How can a small helical protein cover a greasy patch while satisfying the charges beside it? This site on a MEDS domain-containing protein from Nitrososphaerota poses that problem: a nonpolar N-terminal stretch leads into a helix that turns from hydrophobic to charged, alongside a strand bearing both acidic and basic side chains. All structures and binding effects described here are computed, not measured.

Target sequence: MLVMISSDFKQSLAISRLCDDILESNERIFFVSSINYNGRVFESRSRNDSVLTKLSKSETEMFFMQRTLQTSLSKEFDDIVGPLNFITVQRETFLELIFPYTEGLILVVCDLDVVPNYLAKRILFVLRDFDWASKNSQIYNA

Starting minibinder, 74 residues: SEGRRIIDRMNRRVLRVFKKFHPGISEELFDEVKRQFAEMADRLLALNGGRANMAEVEEAVREILERAEARILS

The predicted pose of the binder on its target:
């Protein structure tokens, strides 16, 4: 089957554009990854010298699987306390933002001097546009 | 130029995803696809006064990838 008419190829291209748009939206973001529900990476984009690019292959896989599990566990109470919008993990050296979305989750890693809730709100708008396009069988456009 | 930056960003993304779908693609064929993308960008920008017409770009990208895929599958 021709790649350009494959729904899988079109969706992968849309996810890749989503990650590019997020990475380019704020210079303080140095890593963006799309991770599916099984903890496997669809797309990983980074600026140079990201600490995450120094992880071995197996360490990277464990790191992403842990975020997938954390998100899944947090969503277990969505029916009672409301849907999960995002998770913030503050480390001594960087900030992680984790967003559930239609294809799994988006992991964003950025500088500590970012205002987490402000950045998260901006990314949520982008993700809502992506979710809307996917639901209406349209290609996500920034 | 703005038009060239838009096309180059799309082309890099498309090539990245295409290689994921065809991880066994020969280096020679993949380099040919990259060259065709660059030539297409030059041509379409020249036709549109330096501006990017993304519908034309998307159609040209589709045609280039379809030919490349036919060669991969042959």
């Amino acid at each position: 089957m021709l790649v350009m008419i494959s729904s899988d190829f079109k969706q992968s291209l849309a996810i890749s554009r989503l990650c590019d748009d997020i990475l380019e939206s704020n210079e303080r973001i140095f890593f963006v990854s799309s991770i599916n529900y099984n903890g496997r990476v669809f797309e990983s984009r980074s600026r140079n010298d990201s600490v995450l690019t120094k992880l071995s292959k197996s360490e990277t896989e464990m790191f992403f699987m842990q975020r997938t599990l954390q998100t899944s566990l947090s969503k277990e109470f969505d029916d009672i306390v409301g849907p999960l919008n995002f998770i913030t993990v503050q480390r001594e050296t960087f900030l992680e933002l984790i967003f559930p979305y239609t294809e799994g989750l988006i992991l964003v890693v950025c500088d500590l001097d970012v205002v987490p809730n402000y950045l998260a709100k901006r990314i949520l708008f982008v993700l809502r546009d992506f979710d809307w396009a996917s639901k209406n069988s349209q290609i996500y456009n920034a | 130029s703005e038009g060239r930056r838009i096309i180059d960003r799309m082309n890099r993304r498309v090539l990245r995803v295409f290689k994921k779908f065809h991880p066994g693609i020969s280096e020679e064929l993949f380099d040919e696809v990259k060259r065709q993308f660059a030539e297409m960008a030059d041509r379409l920008l020249a036709l549109n006064g330096g501006r990017a017409n993304m519908a034309e770009v998307e159609e040209a990208v589709r045609e280039i990838l379809e030919r490349a895929e036919a060669r991969i599958l042959s």

The binder meets the site with helices 1 and 3. Each variant edits the best design so far and is compared with it, and edits carry forward only where stated.

What does p.Arg62Ala, in binder helix 3, do?

Prediction: The modelled interface holds steady. Alanine lies against target Met4 as arginine does, suggesting that this contact needs neither length nor charge.

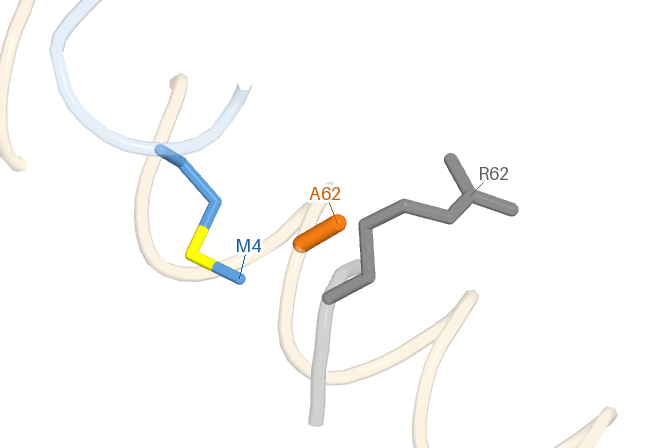
The p.Arg62Ala edit beside target Met4, with the old side chain gray, the new one orange and target residues blue. Only one of the repeated predictions is pictured each time, with dashes for its possible hydrogen bonds; the text counts only contacts that most of the models share.

How does p.Arg13Thr fare in helix 1?

Prediction: It is expected to hurt. Binder Arg13 rests on target Leu13, Ser16 and the like-charged Arg17, and forms a salt bridge with target Asp20. The variant has no reliable placement, so its contacts are unknown. Threonine's branching near the backbone may suit the helix poorly.

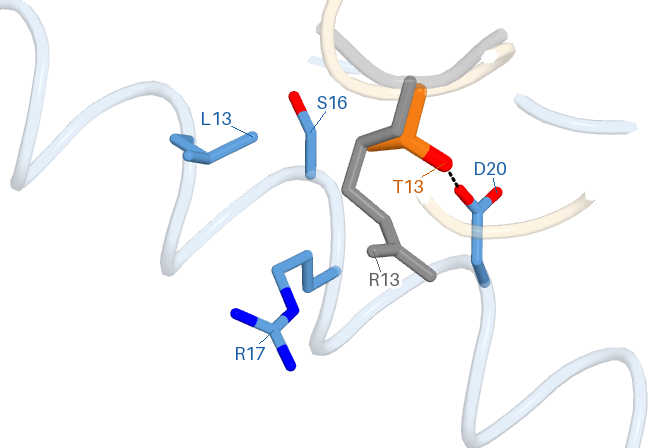
The p.Arg13Thr edit with target Leu13, Ser16, Arg17 and Asp20.

What follows from p.Phe18Val/p.Leu65Ala, in helices 1 and 3?

Prediction: A large predicted loss. Both original side chains touch target Phe9, and binder Leu65 also meets target Met4. With both shortened, the binding arrangement becomes uncertain. Lost hydrophobic cover is a plausible cause, though neither edit can be blamed alone.

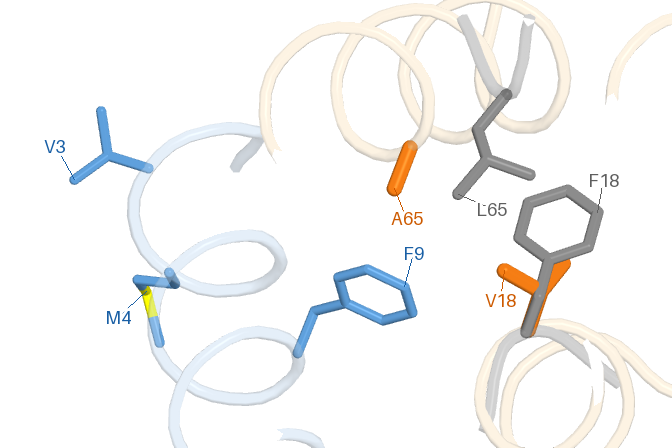
The p.Phe18Val/p.Leu65Ala edits with target Val3, Met4 and Phe9.

What about an aromatic in helix 1, p.Arg13Trp?

Prediction: The modelled interface deteriorates. Tryptophan cannot reproduce arginine's salt bridge to target Asp20, and no dependable structure shows what it does instead. Its rigid bulk may fit badly against the target helix.

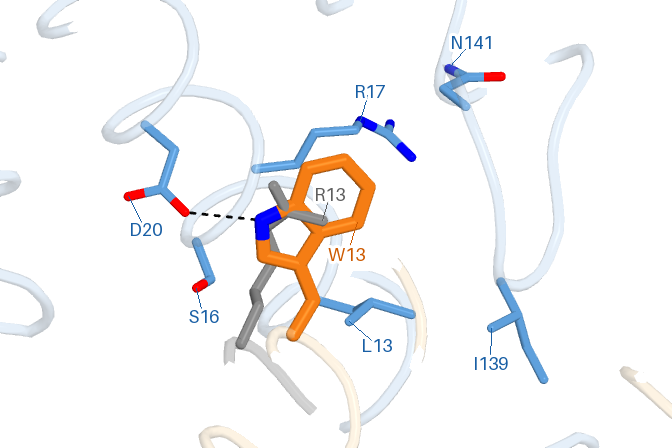
The p.Arg13Trp edit with target residues including Leu13, Ser16, Arg17 and Asp20.

How does helix 3 respond to p.Leu65Trp?

Prediction: This is expected to hurt badly. Leucine fits against target Met4 and Phe9, whereas the tryptophan variant cannot be placed with confidence. The double ring probably needs more room than is available.

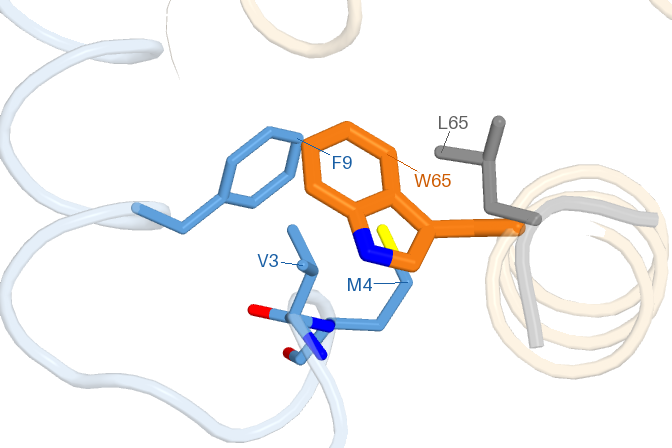
The p.Leu65Trp variant overlaid on the earlier design's pose, with target Val3, Met4 and Phe9.

What comes of p.Met10Tyr in helix 1?

Prediction: A predicted gain, and the edit carries forward. Methionine makes no lasting contact with the target, while tyrosine grazes target Leu13. The ring may extend the hydrophobic face, but so light a touch hardly explains the result.

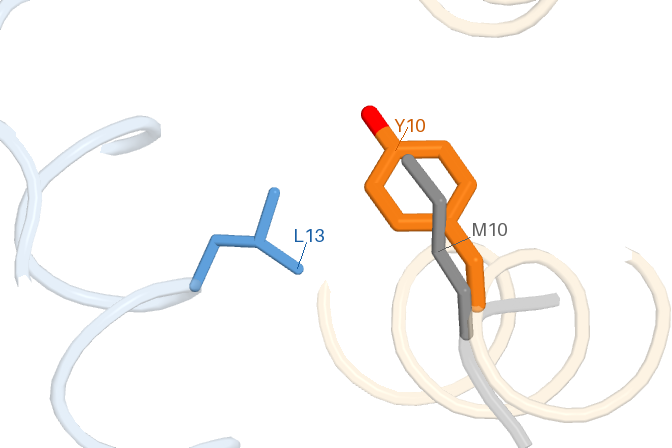
The p.Met10Tyr edit beside target Leu13.

How do the neighbouring helix 1 edits p.Arg16Asn/p.Val17Trp fare?

Prediction: The modelled interface deteriorates sharply, leaving no trustworthy arrangement. Binder Arg16 forms salt bridges with target Asp20 and Glu43 and a hydrogen bond with target Ser16. Binder Val17 nestles among target Phe9, Ser12 and Leu13. Asparagine lacks arginine's charge and reach, and tryptophan may crowd valine's space, so either could be responsible.

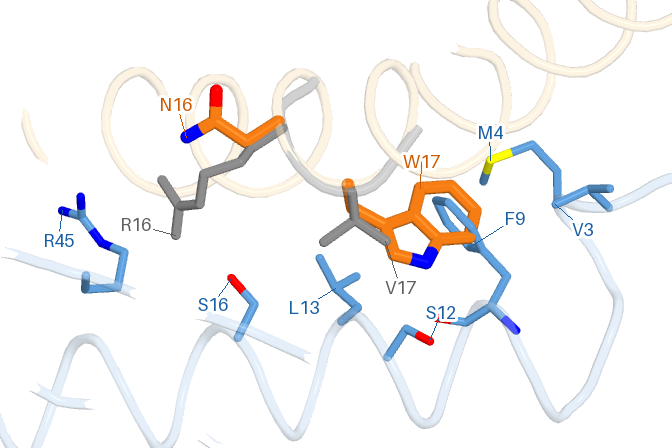
The p.Arg16Asn/p.Val17Trp variant overlaid on the earlier design's pose, with target residues including Phe9, Ser12, Leu13 and Ser16.

What is the effect of p.Phe21Trp, further along helix 1?

Prediction: A predicted loss. Phenylalanine contacts target Val3, Asp8, Phe9 and Ser12. Tryptophan keeps these neighbours and now hydrogen-bonds to the serine, but that bond apparently does not make up for a less suitable shape.

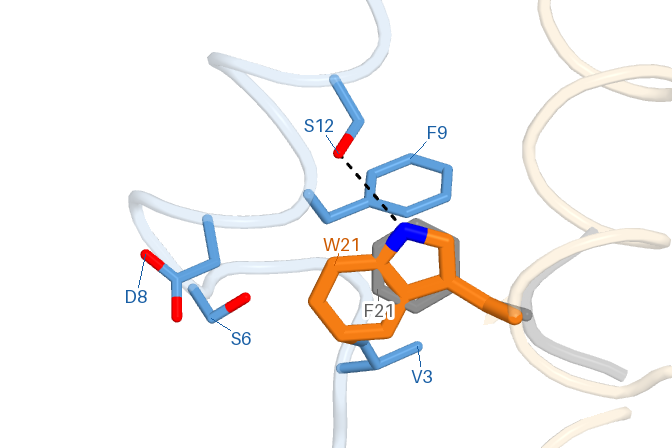
The p.Phe21Trp edit with target Val3, Ser6, Asp8, Phe9 and Ser12.

What happens with p.Leu65Val/p.Glu66Gln in helix 3?

Prediction: The pair is expected to hurt. Binder position 65 still meets target Met4, and position 66 still meets target Leu2. Unchanged partners leave the loss unexplained, and either valine's shape or the removed charge could matter.

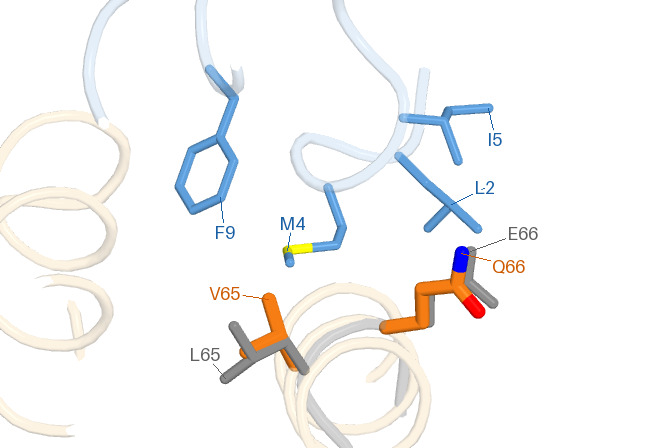
The p.Leu65Val/p.Glu66Gln edits with target Leu2, Met4, Ile5 and Phe9.

What does p.Leu73Lys do at the end of helix 3?

Prediction: Predicted binding stays about level, so leucine remains. Its faint contact with target Met1 gives way to a hydrogen bond from lysine to that residue's backbone, and binder Glu66 gains contact with target Met4. At a chain end, such a bond may offer little over bonding to water.

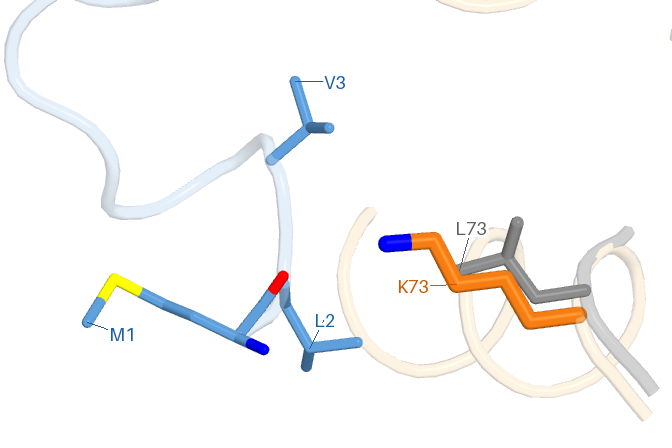
The p.Leu73Lys edit with target Met1, Leu2 and Val3.

How does p.Phe21Pro/p.Arg62Lys, spanning both contact helices, turn out?

Prediction: The predicted loss is large, and the binder's position becomes unclear. Binder Arg62 only brushes target Met4 and Ile5, and lysine preserves its charge. Proline removes the ring lying against target Val3, Asp8, Phe9 and Ser12 and tends to break helices. It is the likelier culprit, though untested alone.

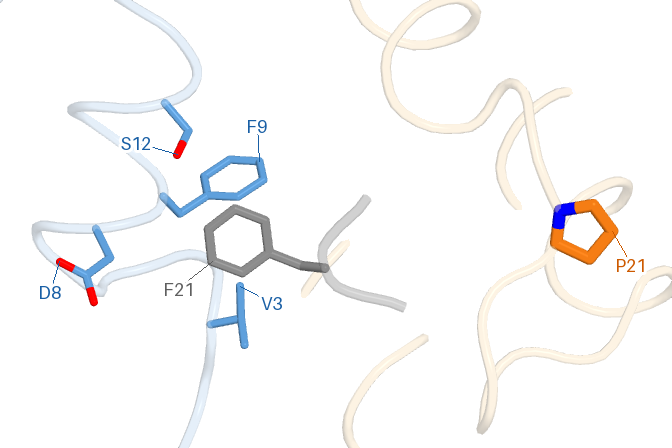
The p.Phe21Pro edit overlaid on the earlier design's pose, with target Val3, Asp8, Phe9 and Ser12.

What results from p.Arg16Trp/p.Val17Ser in helix 1?

Prediction: These edits are expected to hurt greatly, and no credible complex emerges. Tryptophan cannot replace the salt bridges to target Asp20 and Glu43, while polar serine is probably a poor substitute for valine against target Phe9 and Leu13. Their shares of the loss are unknown.

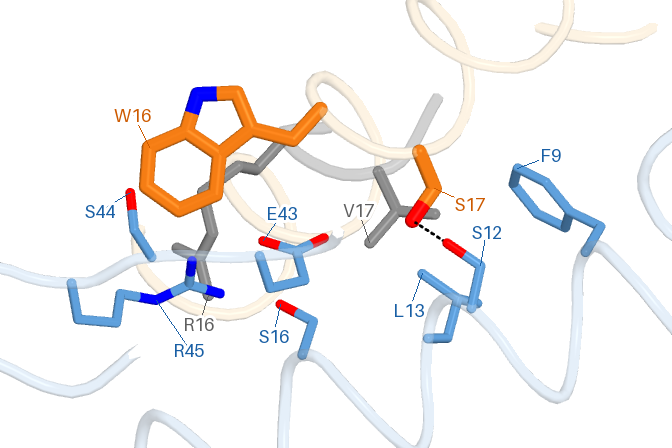
The p.Arg16Trp/p.Val17Ser edits with target residues including Phe9, Leu13, Ser16 and Glu43.

What does the charge reversal p.Arg62Glu do?

Prediction: Little changes in predicted binding, and arginine stays. Glancing contacts with target Met4 and Ile5 become a firmer one with Ile5. As with alanine, the result suggests that charge matters little at this binder position.

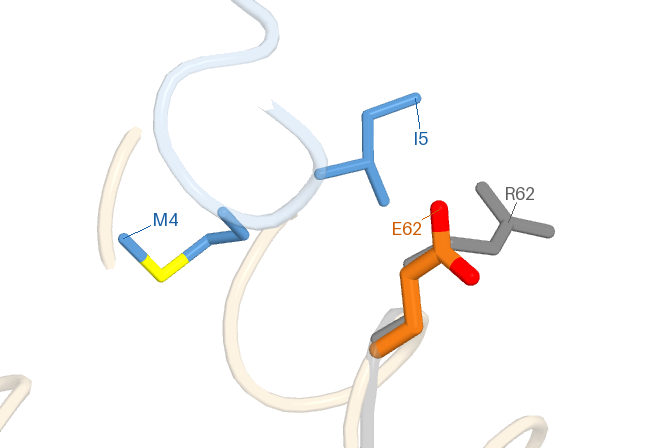
The p.Arg62Glu edit with target Met4 and Ile5.

How does p.Arg9Lys/p.Glu66Ser, in helices 1 and 3, fare?

Prediction: The modelled interface improves, and both edits are kept. Binder Arg9 forms salt bridges with target Asp21 and Glu24, while lysine keeps only the latter. Binder Ser66 skims target Met4 in place of glutamate's contact with target Leu2. These sparser contacts do not explain the gain, and neither edit can take sole credit.

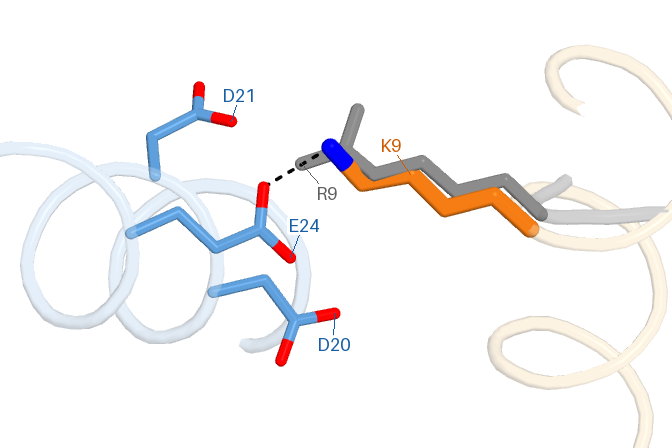
The p.Arg9Lys edit with target Asp20, Asp21 and Glu24.

What does p.Leu65Val do on its own?

Prediction: It brings a predicted loss. Both side chains reach target Met4, but valine is shorter and less suited to a helix, which may loosen the fit. This edit could therefore account for the earlier loss alongside p.Glu66Gln.

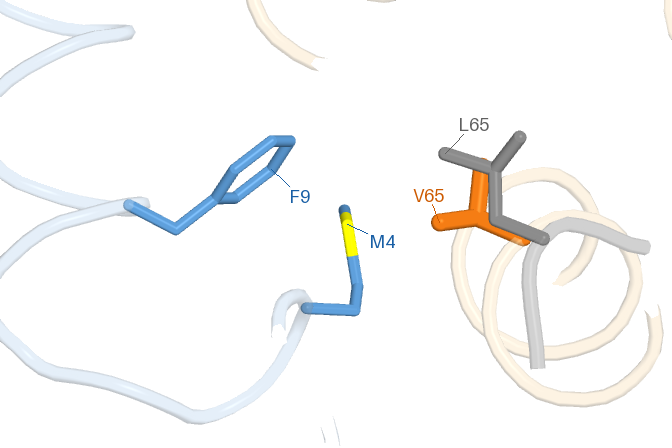
The p.Leu65Val edit with target Met4 and Phe9.

What follows from adding a hydroxyl with p.Phe21Tyr?

Prediction: It is expected to hurt. Tyrosine stays against target Asp8 and Phe9 and hydrogen-bonds to target Ser12 and the Asp8 backbone, but loses phenylalanine's contact with target Val3. As with tryptophan, new polar bonds may not repay the altered fit and the cost of shedding water.

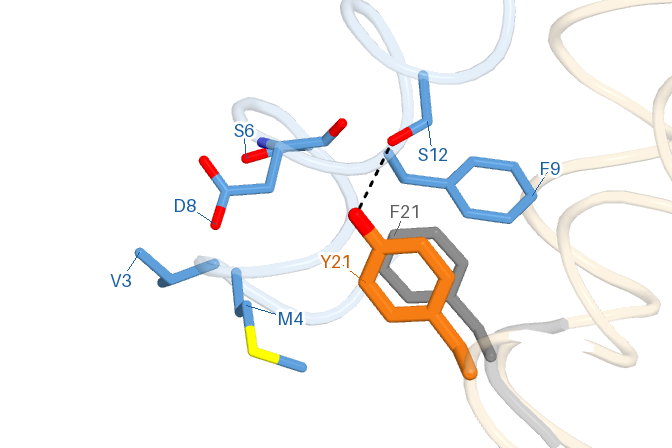
The p.Phe21Tyr edit with target residues including Val3, Asp8, Phe9 and Ser12.

How does p.Leu65Tyr compare?

Prediction: The modelled interface deteriorates severely. Tyrosine meets target Ile5 and Phe9 instead of Met4. Binder Tyr10 and Arg62 gain contact with target Leu13 and Ile5, respectively, but target Val3 loses both its contact with binder Phe21 and its backbone hydrogen bond with binder Glu69. The larger ring seems to displace the target's N-terminal stretch.

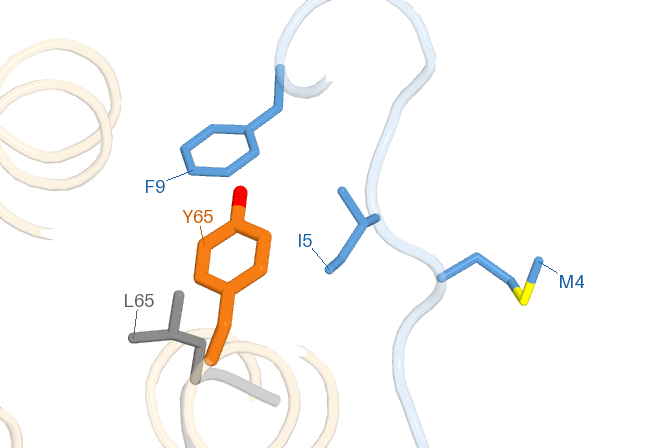
The p.Leu65Tyr edit with target Met4, Ile5 and Phe9.

What is the effect of p.Arg13Ala in helix 1?

Prediction: It is expected to help and is kept. Alanine gives up the salt bridge to target Asp20 and only lightly touches that residue and target Leu13, Ser16 and Arg17. Meanwhile, binder Lys9 adds a salt bridge to target Asp21 and rests against target Glu24, and binder Tyr10 settles onto target Leu13. Relief of repulsion from target Arg17 may contribute, but threonine and tryptophan also remove the charge. Alanine's small size and preference for helices may be the difference, although those variants come from an earlier design.

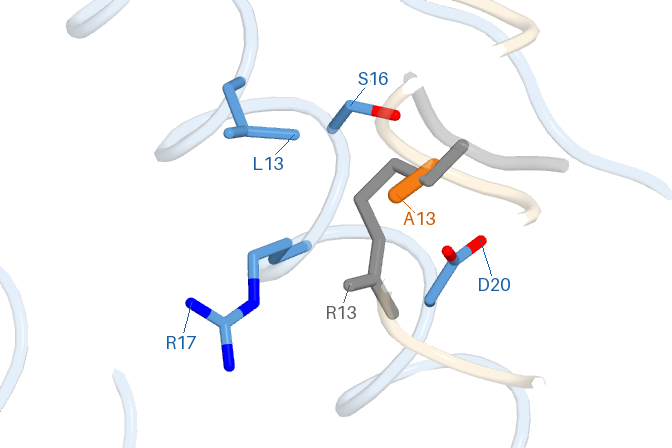
The p.Arg13Ala edit with target Leu13, Ser16, Arg17 and Asp20.

The best design overall carries p.Arg9Lys/p.Met10Tyr/p.Arg13Ala/p.Glu66Ser, with a confidently modelled interface and a large predicted gain over the start.

Its sequence: SEGRRIIDKYNRAVLRVFKKFHPGISEELFDEVKRQFAEMADRLLALNGGRANMAEVEEAVREILSRAEARILS

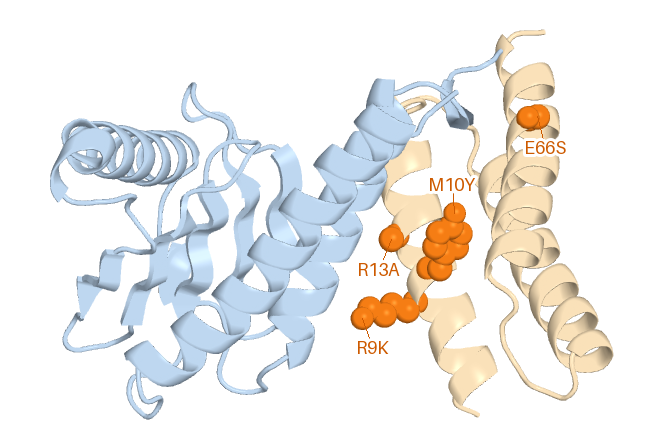
The final complex, with the target pale blue, the binder pale orange and side chains that differ from the start as orange spheres.

For this target, the predictions favor a closely fitted hydrophobic centre. Binder Val14, Val17, Phe18 and Phe21 cover the patch around target Phe9 and Leu13, with binder Tyr10 at its edge. Binder Leu65 meets target Met4, and binder Glu69 holds the backbone of target Val3. Basic side chains face the acids: binder Lys9 pairs with target Asp21 and Glu24, binder Arg16 with target Asp20 and Glu43, and binder Lys20 with target Glu43. Single edits support Tyr10, Phe21 and Leu65 in the binder, while the case for the others rests on contacts or paired edits.

The predictions also favor a small, helix-friendly residue at binder position 13 and tolerate the substitutions tried at 62 and 73. They argue against shrinking binder Leu65 or making it aromatic, replacing binder Arg16 and Val17 together, and trading the plain ring of binder Phe21 for extra hydrogen bonds.